Nanobody mutants against a carrier domain-containing protein from Pseudomonadota

Target sequence: MSTQGLEVIYTAIDELNAQSDDAPIAKDPDTRLFGADGGIDSLALVNLVVALEQNIEDTLGKTVVLVHEDVMAMENNPFNTVATLAEYLNGVLAEA

Starting nanobody, numbered sequentially along the chain: EVQLVESGGGLVQAGGSLRLSCVASGIPVEYAWIAWYRQPPGNERDWVATIWLYAASEADSVKGRFTVSRDNAKNTLYLQMNSLEPEDTATYYCWDQQDEIWGQGTLVTVSS

Backbone model:
């Protein structure tokens, strides 16, 4: 397994898509998560964050906090796409 | 439909304090990525503070003086502004980044 962040995201996306929804979230690095044009809605994004934190705890036994002060101050939102989120998660997981 | 309505602006002397409110409808503020921006007269909108989930951050120019918070029961975002300076004079806006919705703004004037 070469990319923990991406795999955790795809598992969380599968969980969200299993809910009743009009349009499934695509499992692709370029999938947009944030923003009115192509992003997912605000509740879905919160559910994704919760699912990521839960899956990291269930799979790796680590309790992580993905949303913190430094993220809020960034000009480049790590939640913009699956790819940027995967890179962010890889960094978080390397330190935990 | 998401709507944001700011209030609480007004005239205040330098060194004073003011609390702005942003009442949201159509989205629970608990889940929303909502920010405060300000537009000084004749200038572009500048980021002031953001709150999302359990985290918040303020711009360096206001850090230590301004605090963003929310009241989920009232579905309202707040900006507490202390130690106001004339340079803080601006129209203050709420911004829902996920839905890309702005409020109408509330004017804050800080006199020397």
């Amino acid at each position: 397994m070469s990319t923990q962040g991406l795999e955790v995201i795809y598992t969380a996306i599968d969980e969200l898509n299993a809910q009743s929804d009009d349009a499934p979230i695509a499992k692709d690095p370029d999938t947009r998560l944030f923003g009115a044009d192509g992003g997912i809605d605000s509740l879905a994004l919160v559910n994704l964050v919760v699912a990521l934190e839960q899956n990291i705890e269930d799979t790796l036994g680590k309790t992580v906090v993905l949303v913190h002060e430094d993220v809020m101050a960034m000009e480049n939102n790590p939640f913009n796409t699956v790819a940027t989120l995967a890179e962010y998660l890889n960094g978080v997981l390397a330190e935990a | 439909e998401v709507q944001l309505v700011e209030s609480g602006g007004g005239l205040v002397q330098a060194g004073g304090s003011l609390r702005l409110s942003c009442v949201a409808s159509g989205i629970p503020v608990e889940y929303a990525w909502i920010a405060w921006y300000r537009q000084p007269p004749g200038n572009e909108r500048d980021w002031v503070a953001t709150i999302w989930l359990y985290a918040a951050s303020e711009a360096d120019s206001v850090k230590g003086r301004f605090t963003v918070s929310r009241d989920n029961a009232k579905n309202t975002l707040y900006l507490q502004m202390n130690s106001l300076e004339p340079e803080d004079t601006a129209t203050y806006y709420c911004w829902d980044q996920q839905d890309e919705i702005w409020g109408q703004g509330t004017l804050v004037t800080v006199s020397s």

All structures and effects on binding described here are computational predictions, not measurements.

1. T50P+S57E+Q97Y. In CDR2, Thr50 and Ser57 rest on the target's Met72, with Ser57 also against Glu69, while Gln97 in CDR3 touches Phe34. The mutant scores far below the starting sequence, which remains the parent. It has no reliable binding pose. Proline may distort the CDR2 backbone, and a larger, acidic side chain may fit poorly beside the target's Glu69.

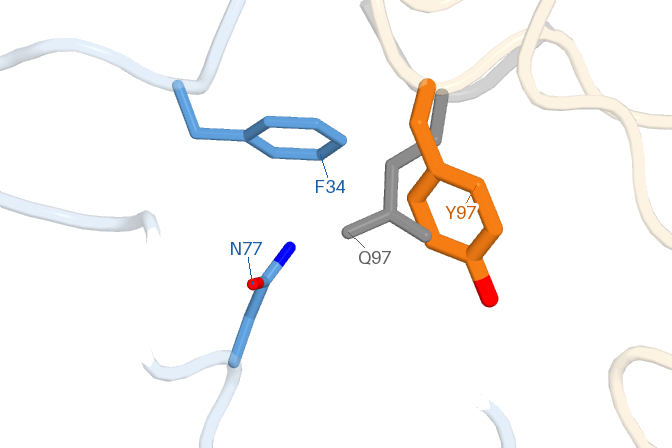
Q97Y overlaid on the parent's pose near target Phe34 and Asn77, with the old side chain gray, the new one orange and target residues blue. Dashes in these pictures mark polar contacts in a single prediction; the description keeps to bonds found in a majority of the models.

2. Y31L+A32S. In CDR1, Tyr31 lies against the target's Leu43 and Val46, and Ala32 has no consistent contact. Predicted affinity is essentially unchanged, so the parent sequence stays. Leu31 keeps both contacts and Ser32 grazes the target's Ser42, suggesting that this hydrophobic spot does not need an aromatic ring.

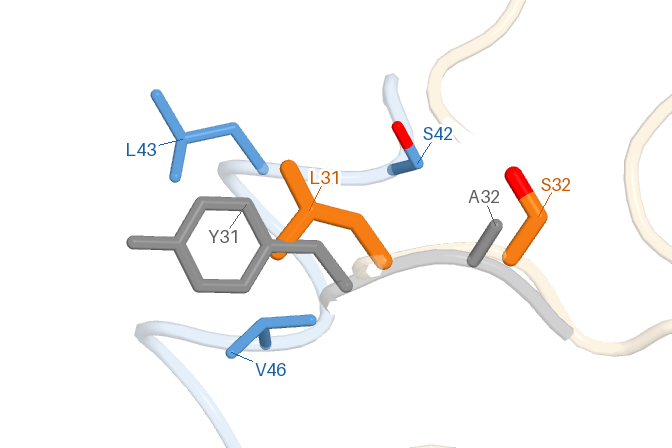
Y31L and A32S beside target Ser42, Leu43 and Val46.

3. W52N+Y54V. Trp52 of CDR2 covers the target's Leu45, Val67, Met72 and Phe79. Tyr54 touches target Val65 and Val67 and hydrogen-bonds to Glu53 and the Val67 backbone. This mutant ranks much worse than the parent sequence. Its placement is uncertain, probably because asparagine cannot cover so broad a nonpolar patch and valine lacks tyrosine's reach and hydroxyl.

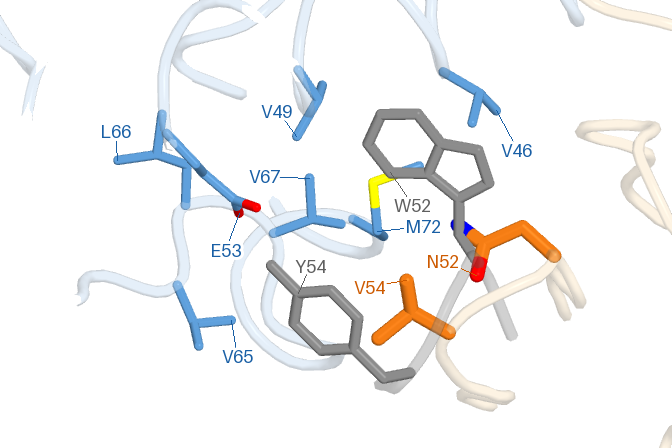
W52N and Y54V near target Val49, Glu53, Val67 and Met72.

4. L53P+Q98Y. Leu53 in CDR2 meets the target's Val46, Val49 and Val67. Gln98 in CDR3 touches target Phe34 and Ser42 and forms a backbone-to-backbone hydrogen bond with Ala36. Predicted affinity is far lower, and no dependable pose emerges. Proline could reshape CDR2, or the tyrosine ring could crowd the target loop.

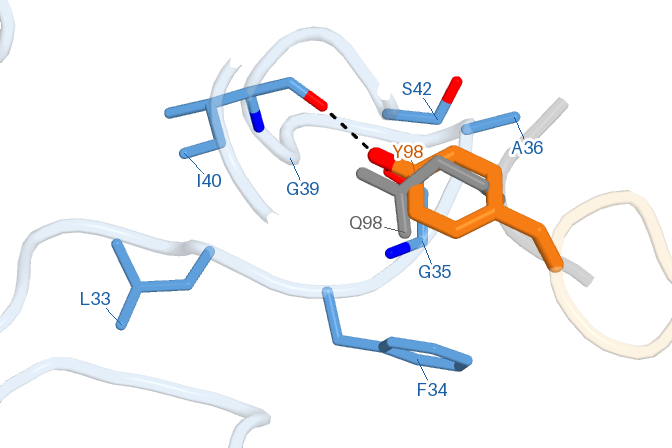
Q98Y near target Phe34, Ala36 and Ser42.

5. W33Y+Q98I. Trp33 of CDR1 contacts the target's Phe34, Met72 and Asn77, and Gln98 lies along the Phe34 loop. The pair scores below the parent sequence. With no trustworthy pose, the cause is unclear: tyrosine covers less surface than tryptophan, and branched isoleucine may disturb the close approach of the two backbones.

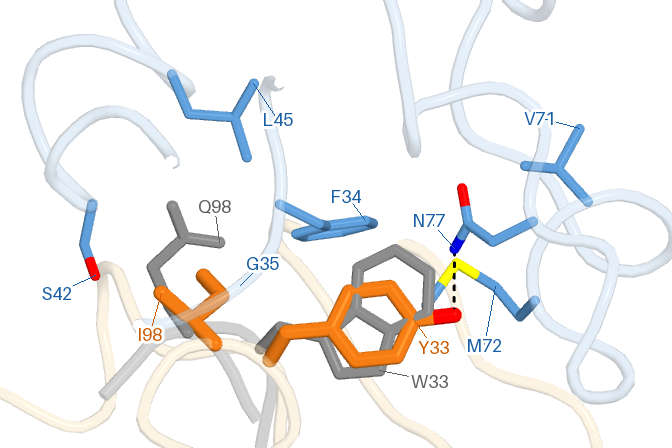
W33Y and Q98I near target Phe34, Ser42, Met72 and Asn77.

6. T50I+Y54L. Thr50 touches the target's Met72, and Tyr54 hydrogen-bonds to its Glu53 and Val67. The mutant ranks far worse and cannot be placed with confidence. Both mutations remove a hydroxyl and favor hydrocarbon, so simply making CDR2 more hydrophobic does not appear to help.

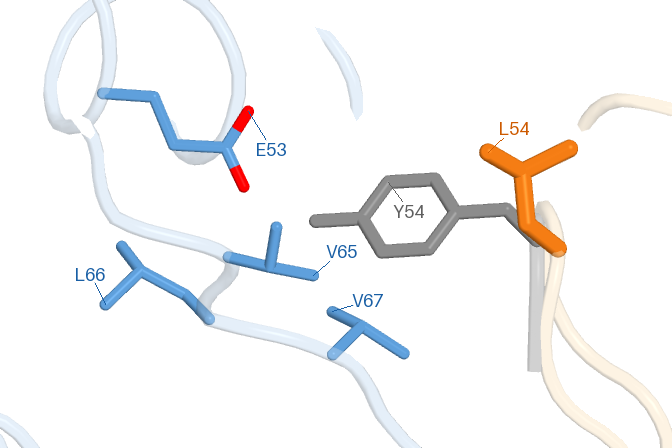
Y54L beside target Glu53, Val65 and Val67.

7. W52I+L53V. Together, Trp52 and Leu53 cover a nonpolar stretch of the target that includes Leu45, Val46, Val49 and Val67. Predicted affinity falls sharply, and the pose is unresolved. Both replacements are hydrophobic but smaller, which suggests that size and shape matter here too.

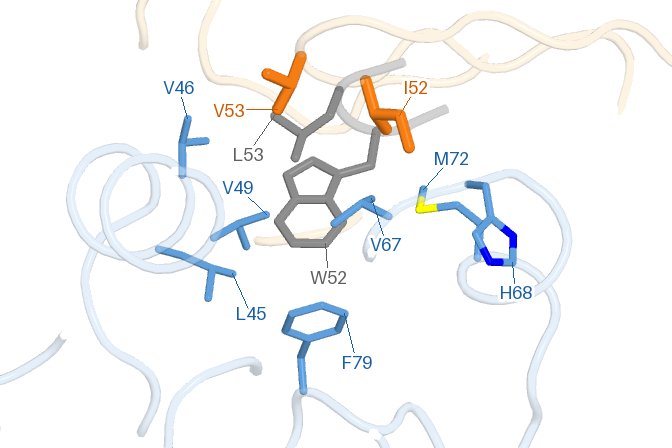
W52I and L53V near target Leu45, Val46, Val49 and Val67.

8. W33A+A56V+S57D. Trp33 spans the target's Phe34, Met72 and Asn77. Ala56 only brushes target Glu69 and Met72, while Ser57 sits against both. This combination scores well below the parent sequence, with no credible pose. Removing the indole ring likely leaves a gap, though aspartate beside the target's Glu69 could also contribute.

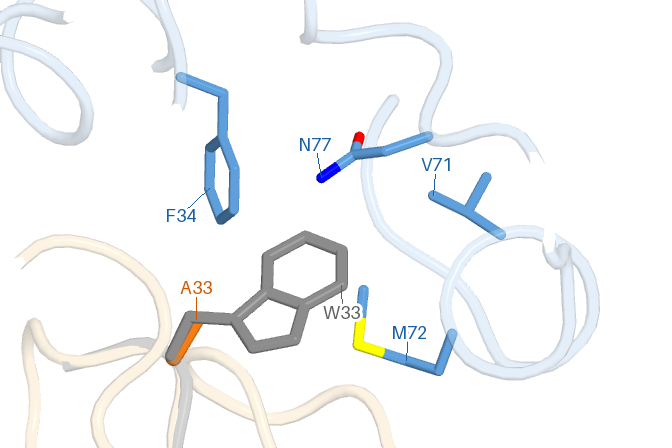
W33A overlaid on the parent's pose near target Phe34, Met72 and Asn77.

9. W52R+S57G. Trp52 lies on the hydrophobic patch around the target's Val67, and Ser57 touches its Glu69 and Met72. The result ranks much worse, without a settled pose. Arginine would bring a charge onto a nonpolar surface, and glycine gives up serine's side chain altogether.

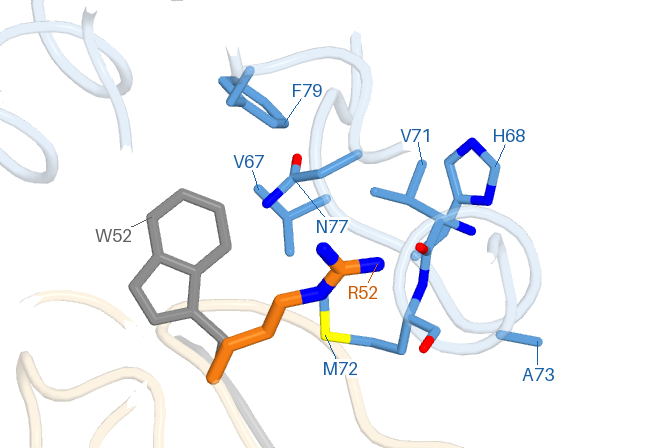
W52R overlaid on the parent's pose near target Val67, Met72 and Phe79.

10. A32S+I34L+A55V. Ala32 and Ile34 in CDR1 make no lasting target contact, while Ala55 in CDR2 touches the target's Val67 and His68. Predicted affinity is much higher, and the mutant becomes the parent sequence. Val55 keeps those contacts and adds target Met72, Ser32 grazes Ser42, and Leu34 stays off the interface. The tryptophans also shift: Trp33 gains target Val67 and Phe79 but loses Asn77, and Trp52 trades Phe79 for Val46. Valine plausibly fills spare room, although Leu34 could act indirectly and no mutant separates the three.

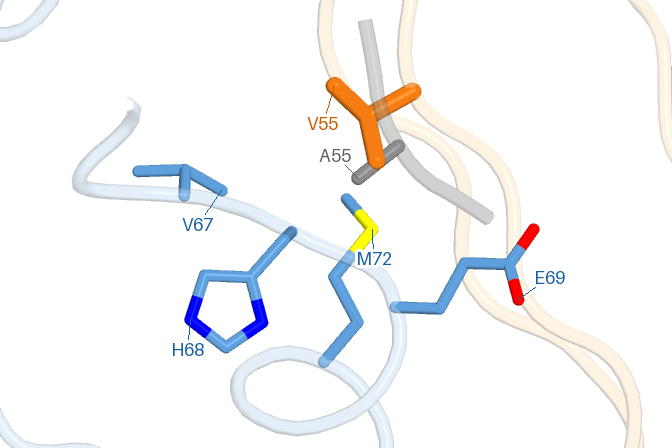
A55V beside target Val67, His68, Glu69 and Met72.

11. Y31L+E100F. Tyr31 now touches the target's Ser42, Leu43 and Val46. Glu100 in CDR3 forms a salt bridge with target Arg32 and contacts Gly35. The mutant scores above the parent sequence and replaces it. Phe100 gives up the salt bridge and lies against target Phe34 and Gly35, Leu31 loses Val46, and Ser32 gains a hydrogen bond to Ser42. Since Y31L made little difference when paired with A32S earlier, aromatic packing by Phe100 is the likelier explanation, though it is not tested alone.

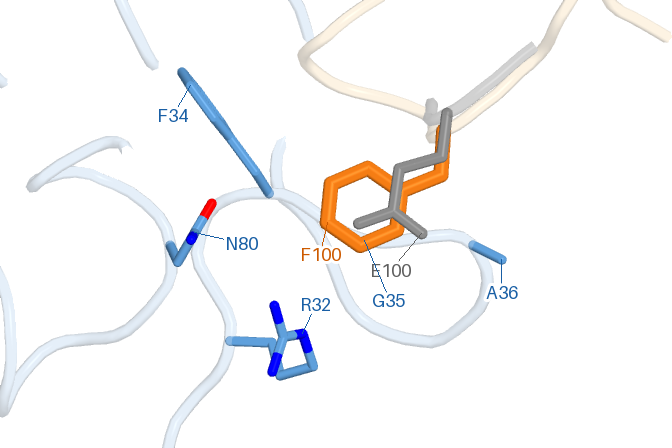
E100F near target Arg32, Phe34 and Gly35.

12. T50R+Q98W. Thr50 rests on the target's Met72. Gln98 touches target Phe34 and Leu45, with its backbone now bonded to that of Gly35. The pair ranks far worse than the parent sequence and yields no convincing pose. Both new side chains are much larger, and there may be too little room for them.

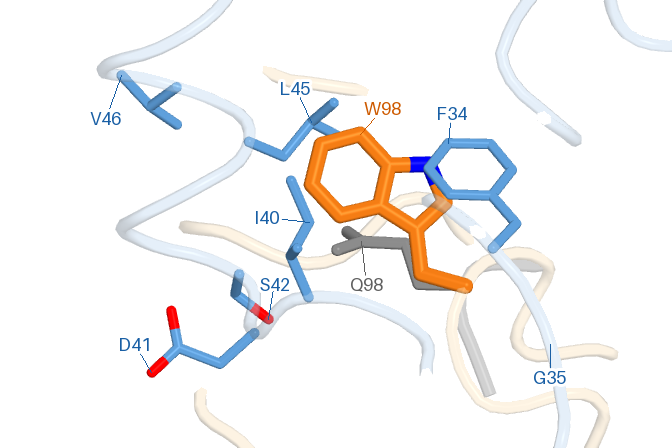
Q98W overlaid on the parent's pose near target Phe34, Gly35, Ser42 and Leu45.

13. A56T+Q97E. Ala56 skims the target's Glu69 and Met72, and Gln97 lies against its Phe34. Predicted affinity is higher, so both mutations enter the parent sequence. Thr56 remains peripheral, whereas Glu97 keeps the Phe34 contact and adds a hydrogen bond to target Asn77. Elsewhere, Trp33 regains target Asn77, while Ser32 loses its bond to Ser42. A carboxylate is a good acceptor for an asparagine amide, which may explain the gain, but Thr56 could share in it.

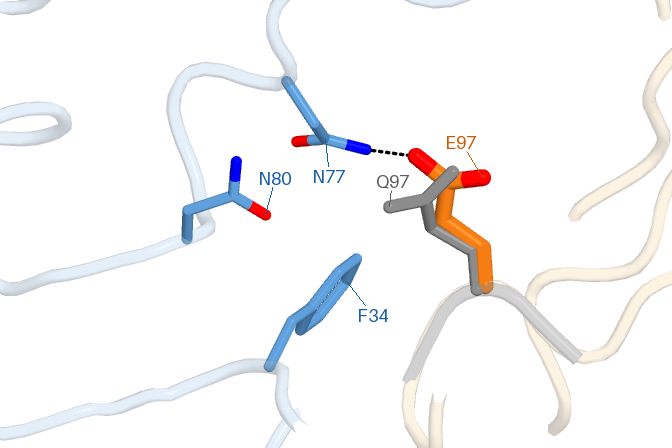
Q97E near target Phe34, Asn77 and Asn80.

14. S32K+W52Y+S57R. Ser32 grazes the target's Ser42, and Trp52 covers its Leu45, Val46, Val49 and Val67. Ser57 touches target Glu69 and Met72 and hydrogen-bonds to the Glu69 backbone. The mutant scores far below the parent sequence, and its pose is unreliable. Tyrosine may be too small to stand in for tryptophan, and the two long basic side chains may not fit where serines do.

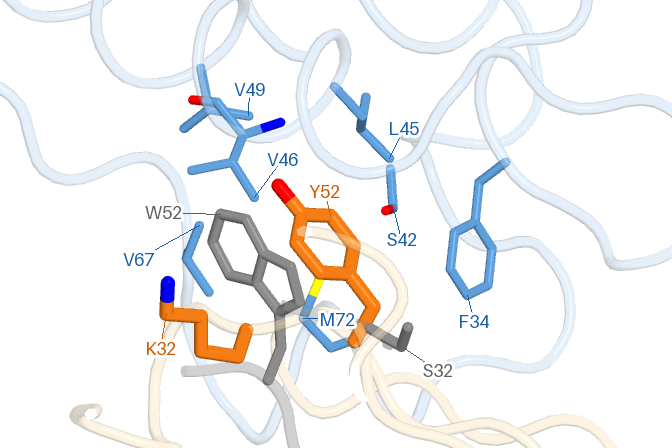
W52Y and S32K near target Ser42, Leu45, Val46 and Val67.

15. P28S+T50M. Pro28 in CDR1 is in marginal contact with the target's Ser42, and Thr50 touches its Met72. Predicted affinity is much lower. Ser28 makes no regular contact and Met50 still meets target Met72, but the neighbors rearrange: Trp33 loses target Val67, framework Trp47 loses Ala73, and Trp52 leaves Val46 for Met72 and Phe79. Methionine may push the surfaces out of register, or losing proline may loosen CDR1. The contacts alone do not explain so large a drop.

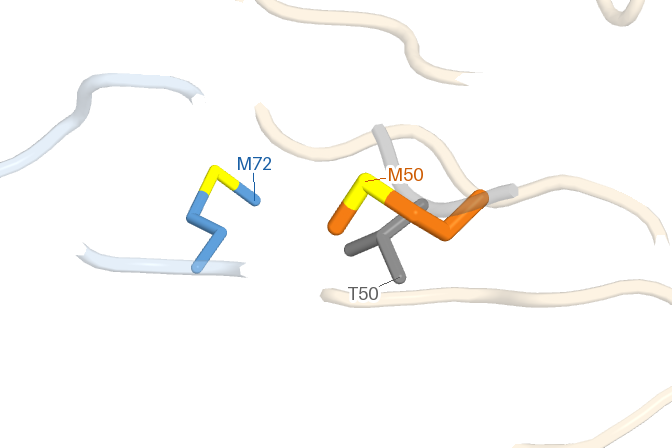
T50M beside target Met72.

16. S32H+S57E. Ser32 sits at the edge of the target's Ser42, and Ser57 bonds to its Glu69 backbone. This mutant ranks much worse than the parent sequence, with no well-defined pose. Glutamate may be repelled by the target's Glu69, but mutants carrying arginine or glycine here also scored poorly, so the position may need serine's small size and hydroxyl.

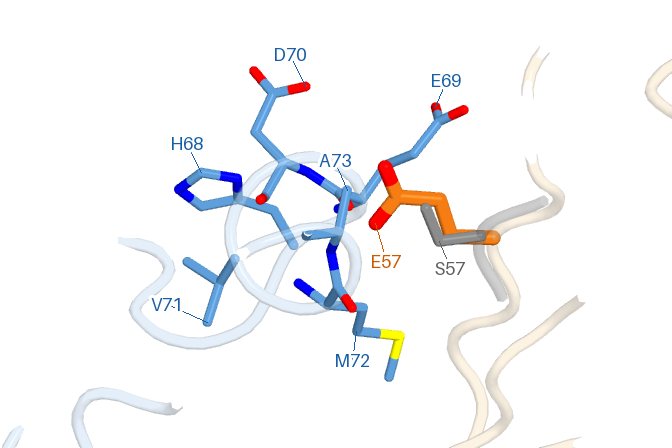
S57E overlaid on the parent's pose near target Glu69, Asp70 and Met72.

17. L53K+Q98R. Leu53 contacts the target's Val46, while Gln98 touches its Phe34, Ser42 and Leu45 and pairs with the Gly35 backbone. The score falls far below the parent's, and the binding mode is uncertain. Both mutations put long, charged side chains against largely nonpolar surfaces, which is probably costly.

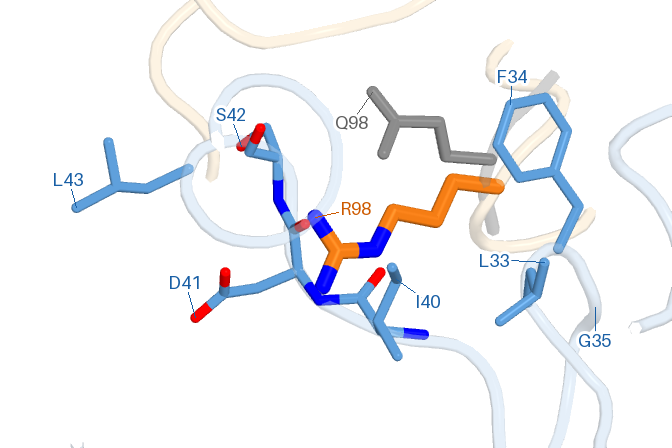
Q98R overlaid on the parent's pose near target Phe34, Gly35 and Ser42.

18. P28F+L31I+W33Y. Pro28 brushes the target's Ser42, Leu31 touches its Ser42, Leu43 and Val46, and Trp33 reaches its Phe34, Val67, Met72, Asn77 and Phe79. Predicted affinity is far lower, and no firm pose is found. Tyrosine probably cannot span tryptophan's contacts, consistent with the earlier W33Y mutant, although the other two mutations may add to the loss.

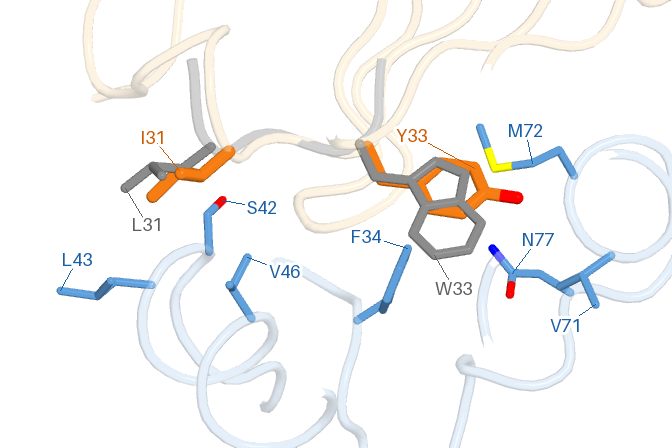
W33Y and L31I near target Phe34, Leu43, Val46 and Met72.

The best design is mutant 13, which carries Y31L+A32S+I34L+A55V+A56T+Q97E+E100F. It ranks far better than the starting nanobody and has a confidently predicted interface.

Final sequence: EVQLVESGGGLVQAGGSLRLSCVASGIPVELSWLAWYRQPPGNERDWVATIWLYVTSEADSVKGRFTVSRDNAKNTLYLQMNSLEPEDTATYYCWDEQDFIWGQGTLVTVSS

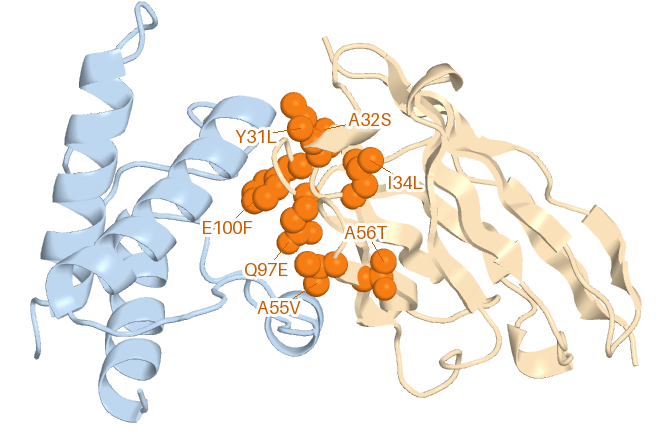
The final complex, with the target pale blue, the nanobody pale orange and side chains that differ from the start as orange spheres.

The predictions favor broad hydrophobic coverage of this target. The nanobody's Trp33 spans target Phe34, Met72 and Phe79, and Trp52 covers Leu45, Val46, Val49 and Val67. Around them, medium-sized aliphatic residues fit: Leu31 on target Leu43, Leu53 on Val46, and Val55 on His68 and Met72. Near the target's Met72 and Glu69, the preference is for small hydroxyl-bearing residues, Thr50 and Ser57, with framework Lys63 supplying a salt bridge to Glu69. Along the target's Phe34 loop, the favored CDR3 has an acceptor for Asn77 at position 97, glutamine at 98 with its backbone bonded to Gly35, and an aromatic ring at 100.

The predictions argue against replacing either tryptophan, enlarging positions 50 or 57, putting proline in CDR2, or placing charges on the nonpolar patch. Mutants that replace Gln98 or Tyr54 also rank worse, although Tyr54 is not among the final design's main contacts. Every mutant combines several mutations, so these preferences for individual positions remain inferences.